# Reshaping a nanobody against a cupin protein

The target is a cupin domain-containing protein from Eubacteriales, possibly one domain of a longer chain. Our binder is a 118-residue nanobody.

Target sequence: MIKKQEELKVTVTEKAKGGEGVFVNEHVLVGDEFFGKGRLYAKCKLAPGHSVGNHTHTGEMEVCYFLSGEGTVECDGVETKVKAGDVNLVNPGENHAVINTGNEDLVYMALILYA

Starting nanobody: QVQLVESGGGLVQPGGSLRLSCAASGFTFSDYQMNWYRQVPGQGLEWVTSILVSGIAVYADSVKGRFTVSRDNPKSTVSLQMNSLKPEDTGVYYCMALRGEGPTEEHWGQGTQVTVSS

Predicted starting complex, target first:
Amino acid sequence: MIKKQEELKVTVTEKAKGGEGVFVNEHVLVGDEFFGKGRLYAKCKLAPGHSVGNHTHTGEMEVCYFLSGEGTVECDGVETKVKAGDVNLVNPGENHAVINTGNEDLVYMALILYA
Amino acid sequence: QVQLVESGGGLVQPGGSLRLSCAASGFTFSDYQMNWYRQVPGQGLEWVTSILVSGIAVYADSVKGRFTVSRDNPKSTVSLQMNSLKPEDTGVYYCMALRGEGPTEEHWGQGTQVTVSS
């Protein structure tokens, strides 16, 4: 089975997790395609100044694998710059925010698996 | 009774323009995100653009800079201005209303045909 990029499900969320602006997800997997093992595998996009607000993952992990642009990941008030090739791994019980602090779209793959 | 009715489709030459309109009734229009999708023959539905309750617009990469979505909450309408049309833009264009809280409700129009051909 091949899924053509233009036919992938897209979701658009304003002020995701209390962040700023708009969070766009292009979903690689949906519904039962996770086999009950996760809930998100998507290409995510944030325009400059947009963000996903700080939130905690409970009973699950998240990987954010950055593909292009530059941004900042915040955890427990500590900000760390990220760029293409970098990974934000969030273990169960940890928190993070993802902020586009650059001048181009921040694009990353997000994967959420259940613990 | 929820209704979404698209209009403004037609035949246009490459490089031309069309303006689509979607008239909504039967719900509180200002509470809904409005969306345009298109179905290209032989393919599934493709997301084109969304306009949020706030009025912020988001576009698929394939239409950025050529298409502009707008909403008129007093008239319960959403519009899609399509400029610099290409044969690849040919398809049936659907308007969709989305409410996010509680059970997610999607309301779809019947579609309007856009054909870009010389």

The site lies mostly near the target's N-terminus, where helical Glu6 and Glu7 lead into strands carrying Val10, Val12, Glu14, Val22 and Val24, with Lys45 nearby. Numbering runs sequentially along each chain, without an antibody scheme. Every structure and every change in binding here comes from computation, not measurement.

At the start, the nanobody's CDR2 loop rests Leu52 against target Val12, Glu14 and Val22, while its Ser54 hydrogen-bonds to Glu14. Its framework adds Trp47 against target Val10 and a salt bridge from Asp61 to target Lys45. Each design makes swaps in the parent sequence, meaning the best nanobody so far, and is compared with it.

1. Q33M in CDR1, with S50W and S54K in CDR2, gives a large predicted loss. Binder Gln33 and Ser50 only graze target Val12 in the parent, and Ser54 bonds to Glu14. The variant has no reliable pose. Tryptophan may be too bulky here, but no single swap can be blamed.

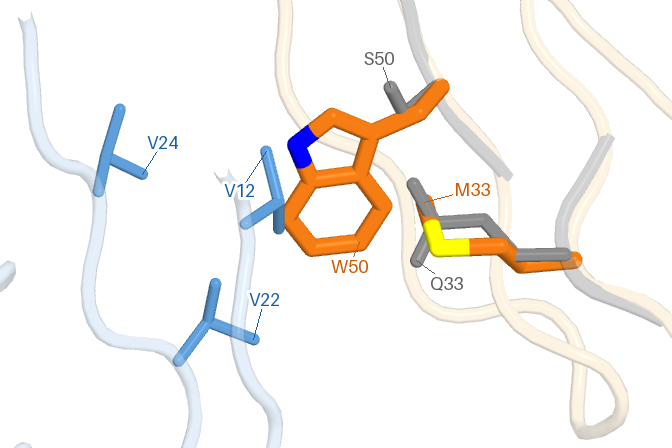
S50W and Q33M are overlaid on the parent's pose near target Val12, Val22 and Val24, with old side chains gray, new ones orange and target residues blue. Each close-up shows one of several predicted models, with close polar atoms joined by dashes; a bond that most other predictions lack is treated as absent in the text.

2. L52Y with S54D also brings a large predicted loss, and no dependable pose. Aspartate would put a negative charge beside target Glu14 where serine offers a hydrogen bond, and tyrosine needs more room than leucine. Either could be responsible.

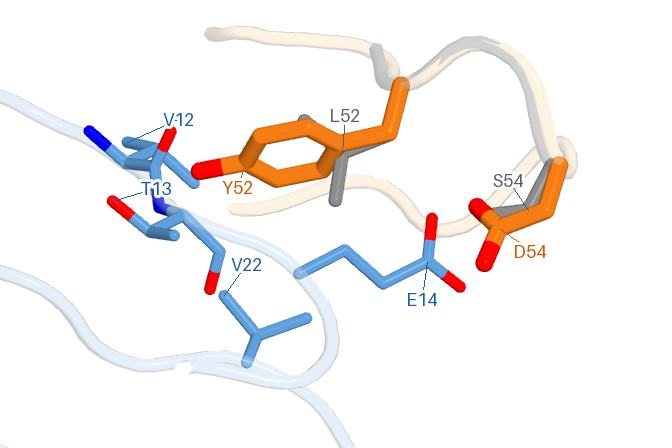
L52Y and S54D are overlaid on the parent's pose by target Val12, Thr13, Glu14 and Val22.

3. For I56R in CDR2, the prediction is a loss. Isoleucine lies against target Val22, whereas the arginine variant cannot be placed with confidence. A long, charged side chain is probably a poor partner for that greasy spot.

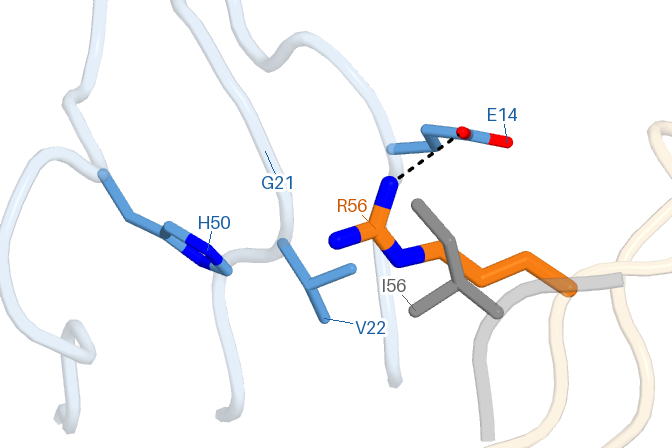
I56R is shown with target Glu14, Gly21, Val22 and His50.

4. V58L, also in CDR2, produces a large predicted loss. The binder's valine lightly touches target Val12, Val22 and Val24, and leucine leaves the pose uncertain. Both are hydrophobic, so the likely problem is size or shape.

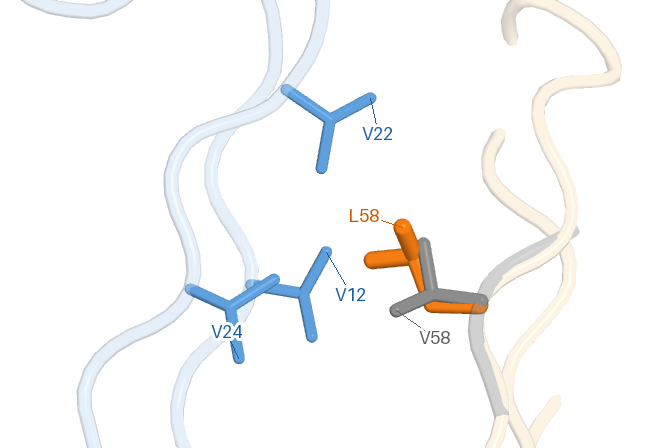
V58L is overlaid on the parent's pose beside target Val12, Val22 and Val24.

5. L52T, joined by R99K and P103F in CDR3, yields a large predicted gain. Thr52 gives up leucine's packing on the target valines but both touches and hydrogen-bonds to Glu14, a natural partner for a hydroxyl. Binder Phe103 brushes target Thr11, and position 99 still has no lasting contact. The new bond is a plausible cause, though it is not tested alone. All three swaps enter the parent sequence.

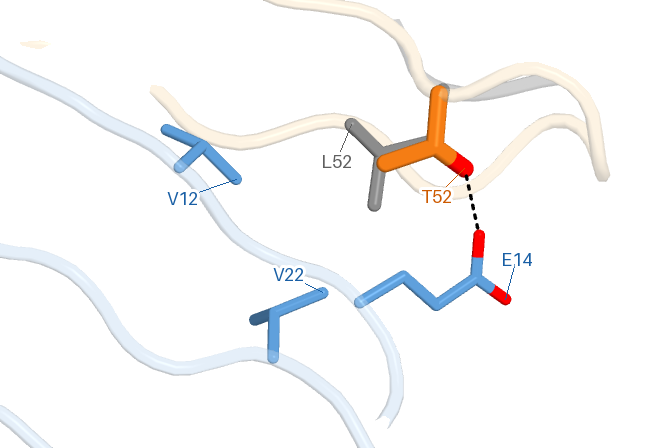
L52T is shown with target Val12, Glu14 and Val22.

6. F103Y adds a predicted gain. Where phenylalanine barely reaches the target, tyrosine hydrogen-bonds to the backbone of Val12, which suggests that the added hydroxyl anchors CDR3. The salt bridge from binder Asp61 to target Lys45, absent in the parent, also returns. Tyr103 is carried forward.

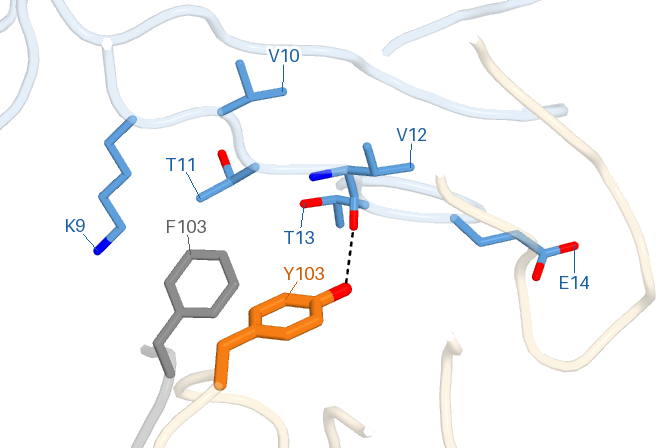
F103Y is shown along the target stretch from Lys9 to Glu14.

7. Combining T52S, V53I and S54K in CDR2 leads to a large predicted loss. Ser52 still bonds to target Glu14, but Lys54 merely leans on it and Ile53 loses valine's faint touch. The nanobody shifts, gaining backbone hydrogen bonds through Gln33 and Tyr37 while losing others of its contacts: Gly44 with target Glu7, Ser50 with Val12 and Val58 with Val24. The new bonds apparently do not compensate.

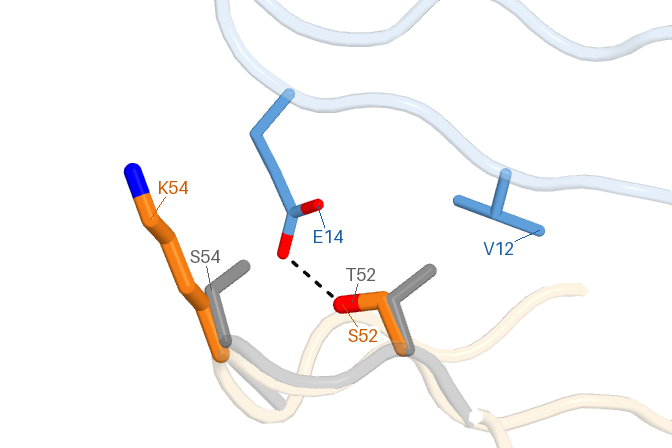
T52S and S54K are shown by target Val12 and Glu14, with the parent overlaid on the new pose.

8. G100T in CDR3 leaves predicted binding about the same. Neither glycine nor threonine stays in touch with the target, and the parent stands.

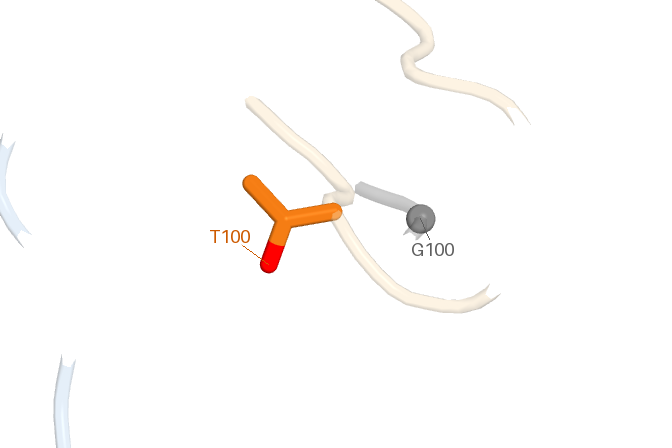
G100T is shown with no target residue close enough to draw.

9. K99R with E101P makes no real difference to the prediction. Neither CDR3 position holds a steady contact before or after. Binder Tyr103 loses its bond to the target's Val12 backbone, at no evident net cost. The swaps are not kept.

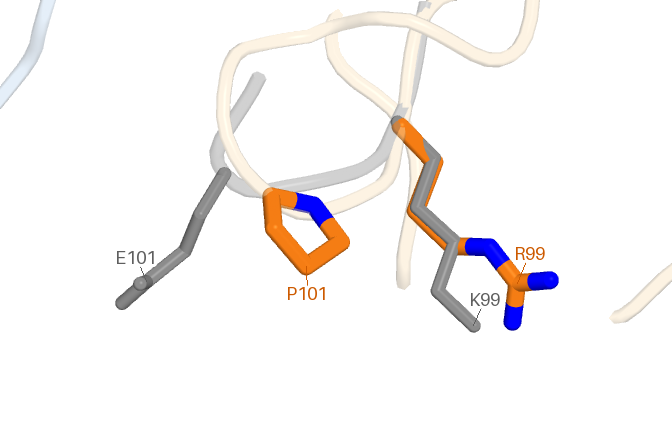
E101P and K99R are shown with no target residue within drawing range.

10. S54H results in a large predicted loss. Histidine keeps the hydrogen bond to target Glu14 and adds packing, and binder Trp47 gains a backbone bond to target Glu6. However, binder Ser50 leaves target Val12 and the Asp61 salt bridge breaks. The larger side chain may disturb how the rest of the nanobody sits.

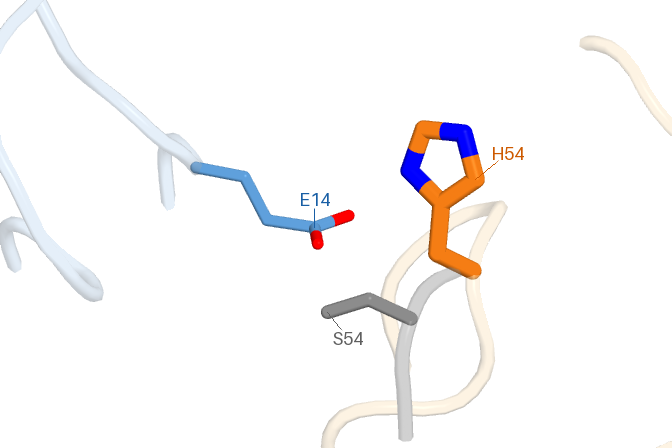
S54H is shown beside target Glu14.

11. Q33V and S54K together give a predicted loss. Binder Gln33 packs against target Val12 in the parent, while valine hardly reaches it. Lys54 touches target Glu14 without a hydrogen bond or salt bridge, despite their opposite charges. Binder Tyr103 moves its bond to target Thr13, and Asp61 loses its salt bridge.

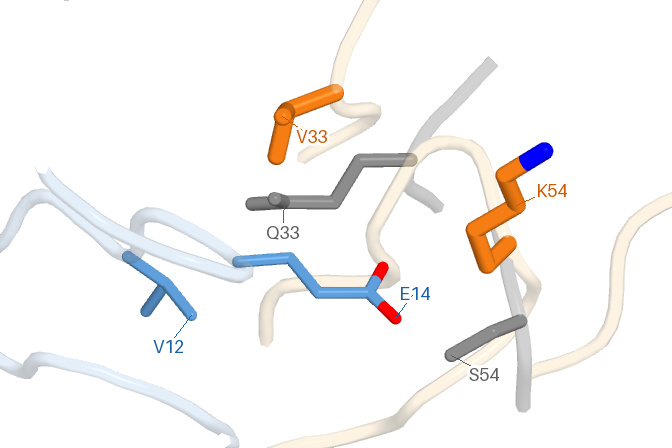
S54K and Q33V are shown with target Val12 and Glu14.

12. With S50T and T52F comes a large predicted loss, and no trustworthy pose. Phenylalanine cannot reproduce Thr52's hydrogen bond to target Glu14, and the extra methyl at binder position 50 may crowd target Val12.

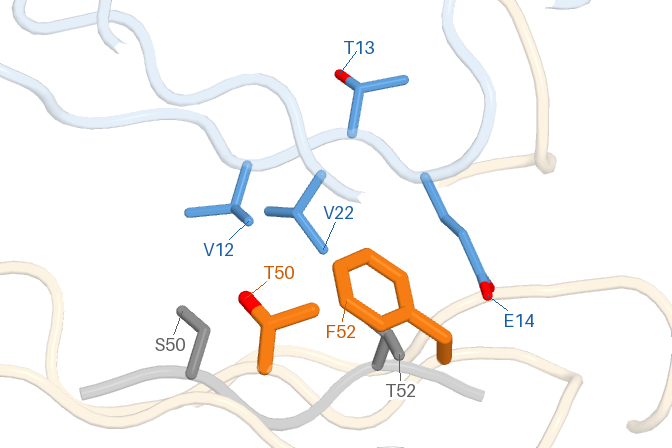
T52F and S50T are shown near target Val12, Thr13, Glu14 and Val22.

13. V53P, I56T and Y103D amount to a large predicted loss. Thr56 still covers target Val22, but Pro53 loses a faint touch on Glu14. Asp103, short and charged, has no steady contact to replace tyrosine's backbone bond. Binder Glu106 gains a salt bridge to target Lys9, while Asp61 loses its own and Ser50 leaves target Val12.

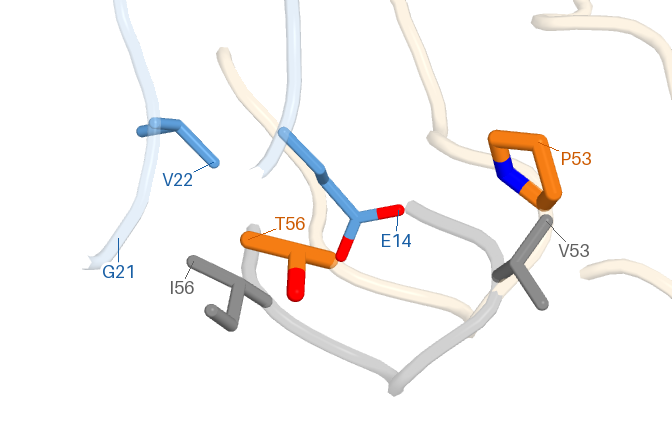
I56T and V53P are shown by target Glu14, Gly21 and Val22.

14. Pairing G100T with E101P delivers a predicted gain. Neither residue makes a steady contact, but binder Tyr103 now packs against target Thr13 and bonds to the backbone of Glu14 instead of Val12. Replacing flexible glycine and adding rigid proline may reshape CDR3. Since designs 8 and 9 are neutral, the benefit seems to depend on the combination. Both swaps join the parent sequence.

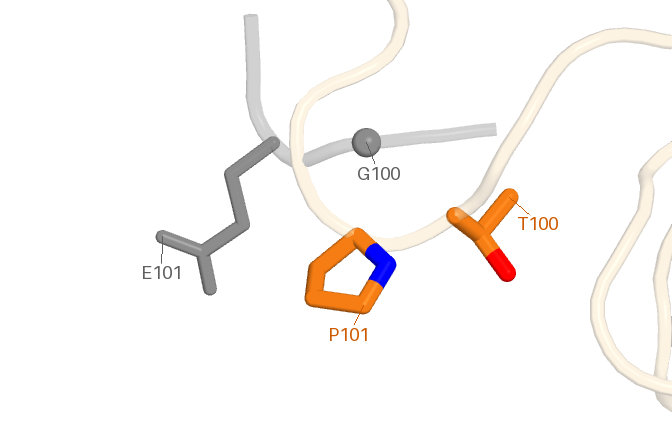
E101P and G100T are shown with the parent overlaid on the new pose and no target residue near enough to draw.

15. Q33S plus T52P causes a large predicted loss. Binder Gln33 now both packs on target Val12 and bonds to its backbone, and the shorter serine does neither. Pro52 touches target Glu14 but has no hydroxyl to offer it. Binder Trp47 also leaves Val12, and the Asp61 salt bridge goes.

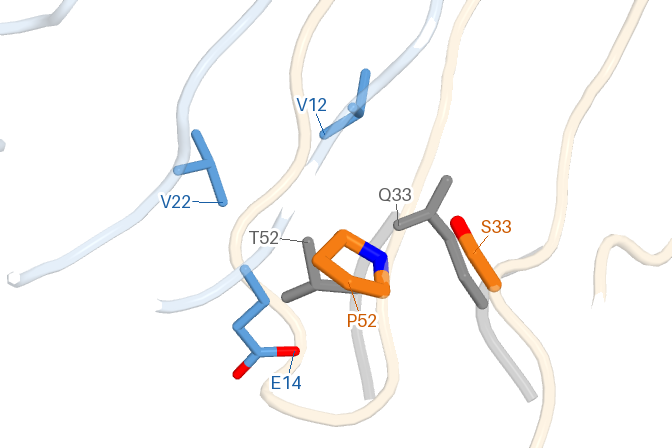
T52P and Q33S are shown with target Val12, Glu14 and Val22.

16. The prediction for T52S, I56P and Y103H is a large loss. Ser52 keeps the bond to target Glu14 and Pro56 still meets Val22, but His103 rests on Thr11 without tyrosine's backbone bond. As the nanobody shifts, its Trp47 and Ser50 come off target Val12, and Gly44 releases Glu7. Preserving the bond at position 52 is evidently not enough.

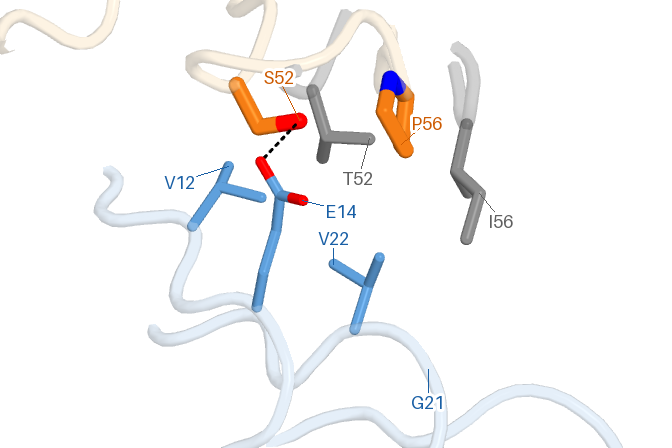
T52S and I56P are shown near target Val12, Glu14, Gly21 and Val22.

17. S50T, T52S and S54F give a large predicted loss. These swaps alter a packing contact with target Val12 and both side chains that bond to Glu14. Phenylalanine cannot take over serine's bond, but with no clear pose the cause stays open.

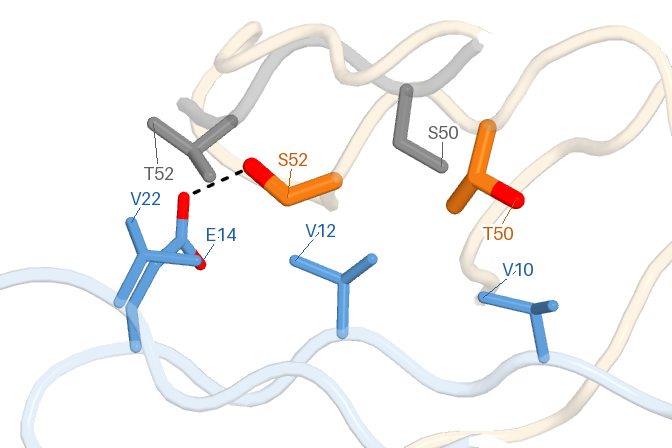
T52S and S50T are shown by target Val10, Val12, Glu14 and Val22.

18. T52L, T100F and Y103F bring a large predicted loss and an unresolved pose. Binder positions 52 and 103 lose their hydroxyls, which probably removes their bonds to the side chain and backbone of target Glu14. Phe100 adds bulk where threonine has no steady contact.

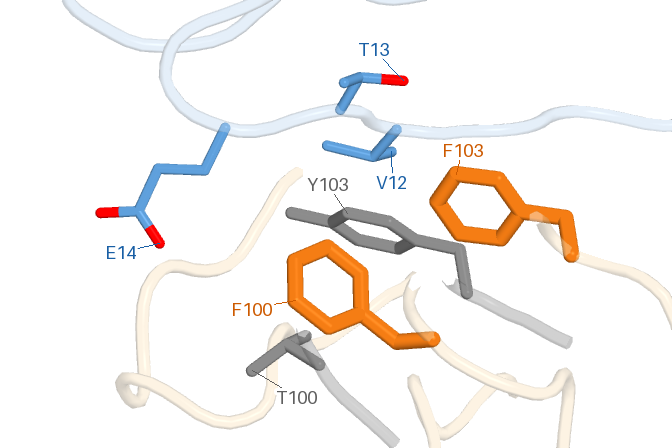
Y103F and T100F are shown with target Val12, Thr13 and Glu14.

19. For T52S, S54I and I56G, a large loss is predicted, again without a convincing pose. Isoleucine cannot supply Ser54's bond to target Glu14, and glycine has no side chain to cover Val22.

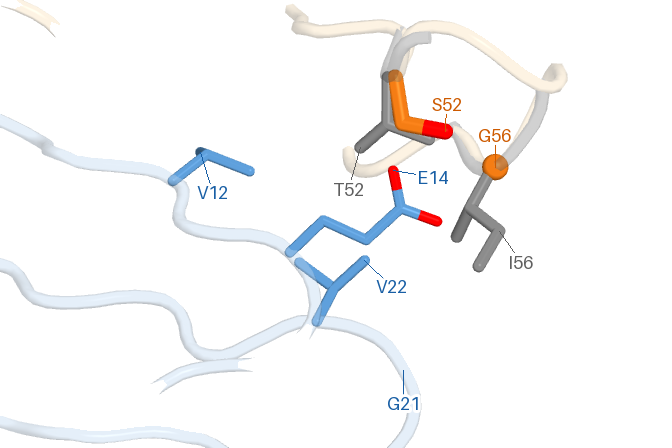
T52S and I56G are overlaid on the parent's pose near target Val12, Glu14, Gly21 and Val22.

Design 14 is the best overall, with a confidently modelled interface and a large predicted gain over the start. It carries L52T, R99K, G100T, E101P and P103Y.

Final nanobody: QVQLVESGGGLVQPGGSLRLSCAASGFTFSDYQMNWYRQVPGQGLEWVTSITVSGIAVYADSVKGRFTVSRDNPKSTVSLQMNSLKPEDTGVYYCMALKTPGYTEEHWGQGTQVTVSS

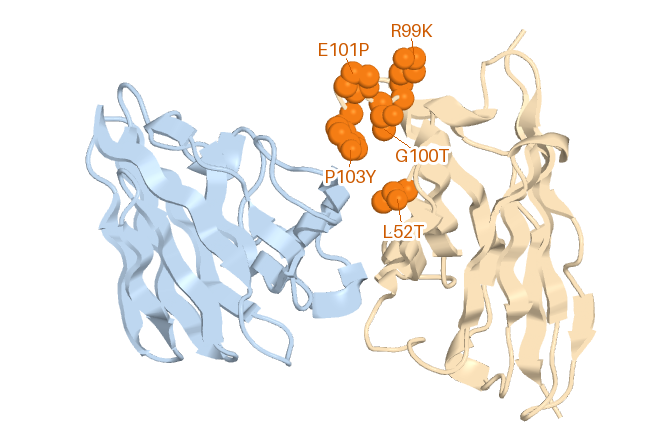
The whole final complex shows the target in pale blue, the binder in pale orange and side chains that differ from the start as orange spheres.

So what does this target want? The predictions favor small hydroxyl side chains around its Glu14, supplied by binder Thr52 and Ser54. They also favor tyrosine at binder position 103, lying against target Thr13 and bonding to the strand's backbone, with Thr100 and Pro101 possibly shaping its loop.

Over the target's valines, the models prefer a close fit: binder Gln33 and Ser50 on Val12, Trp47 on Val10 and Val12, Ile56 on Val22, and Val58 on Val12 and Val24. Gln33 also needs the reach to bond to Val12's backbone. The framework completes the interface, with Gly44 bonding to target Glu7, Glu46 against Glu6 and Asp61 paired with Lys45.

The clearest things to avoid, each a predicted loss on its own, are histidine at binder position 54, arginine at 56 and leucine at 58. Every design that replaces Ser54 or Thr52 fares worse, though most carry other swaps too. The predictions favor keeping CDR2 compact and the hydroxyls at 52, 54 and 103 in place.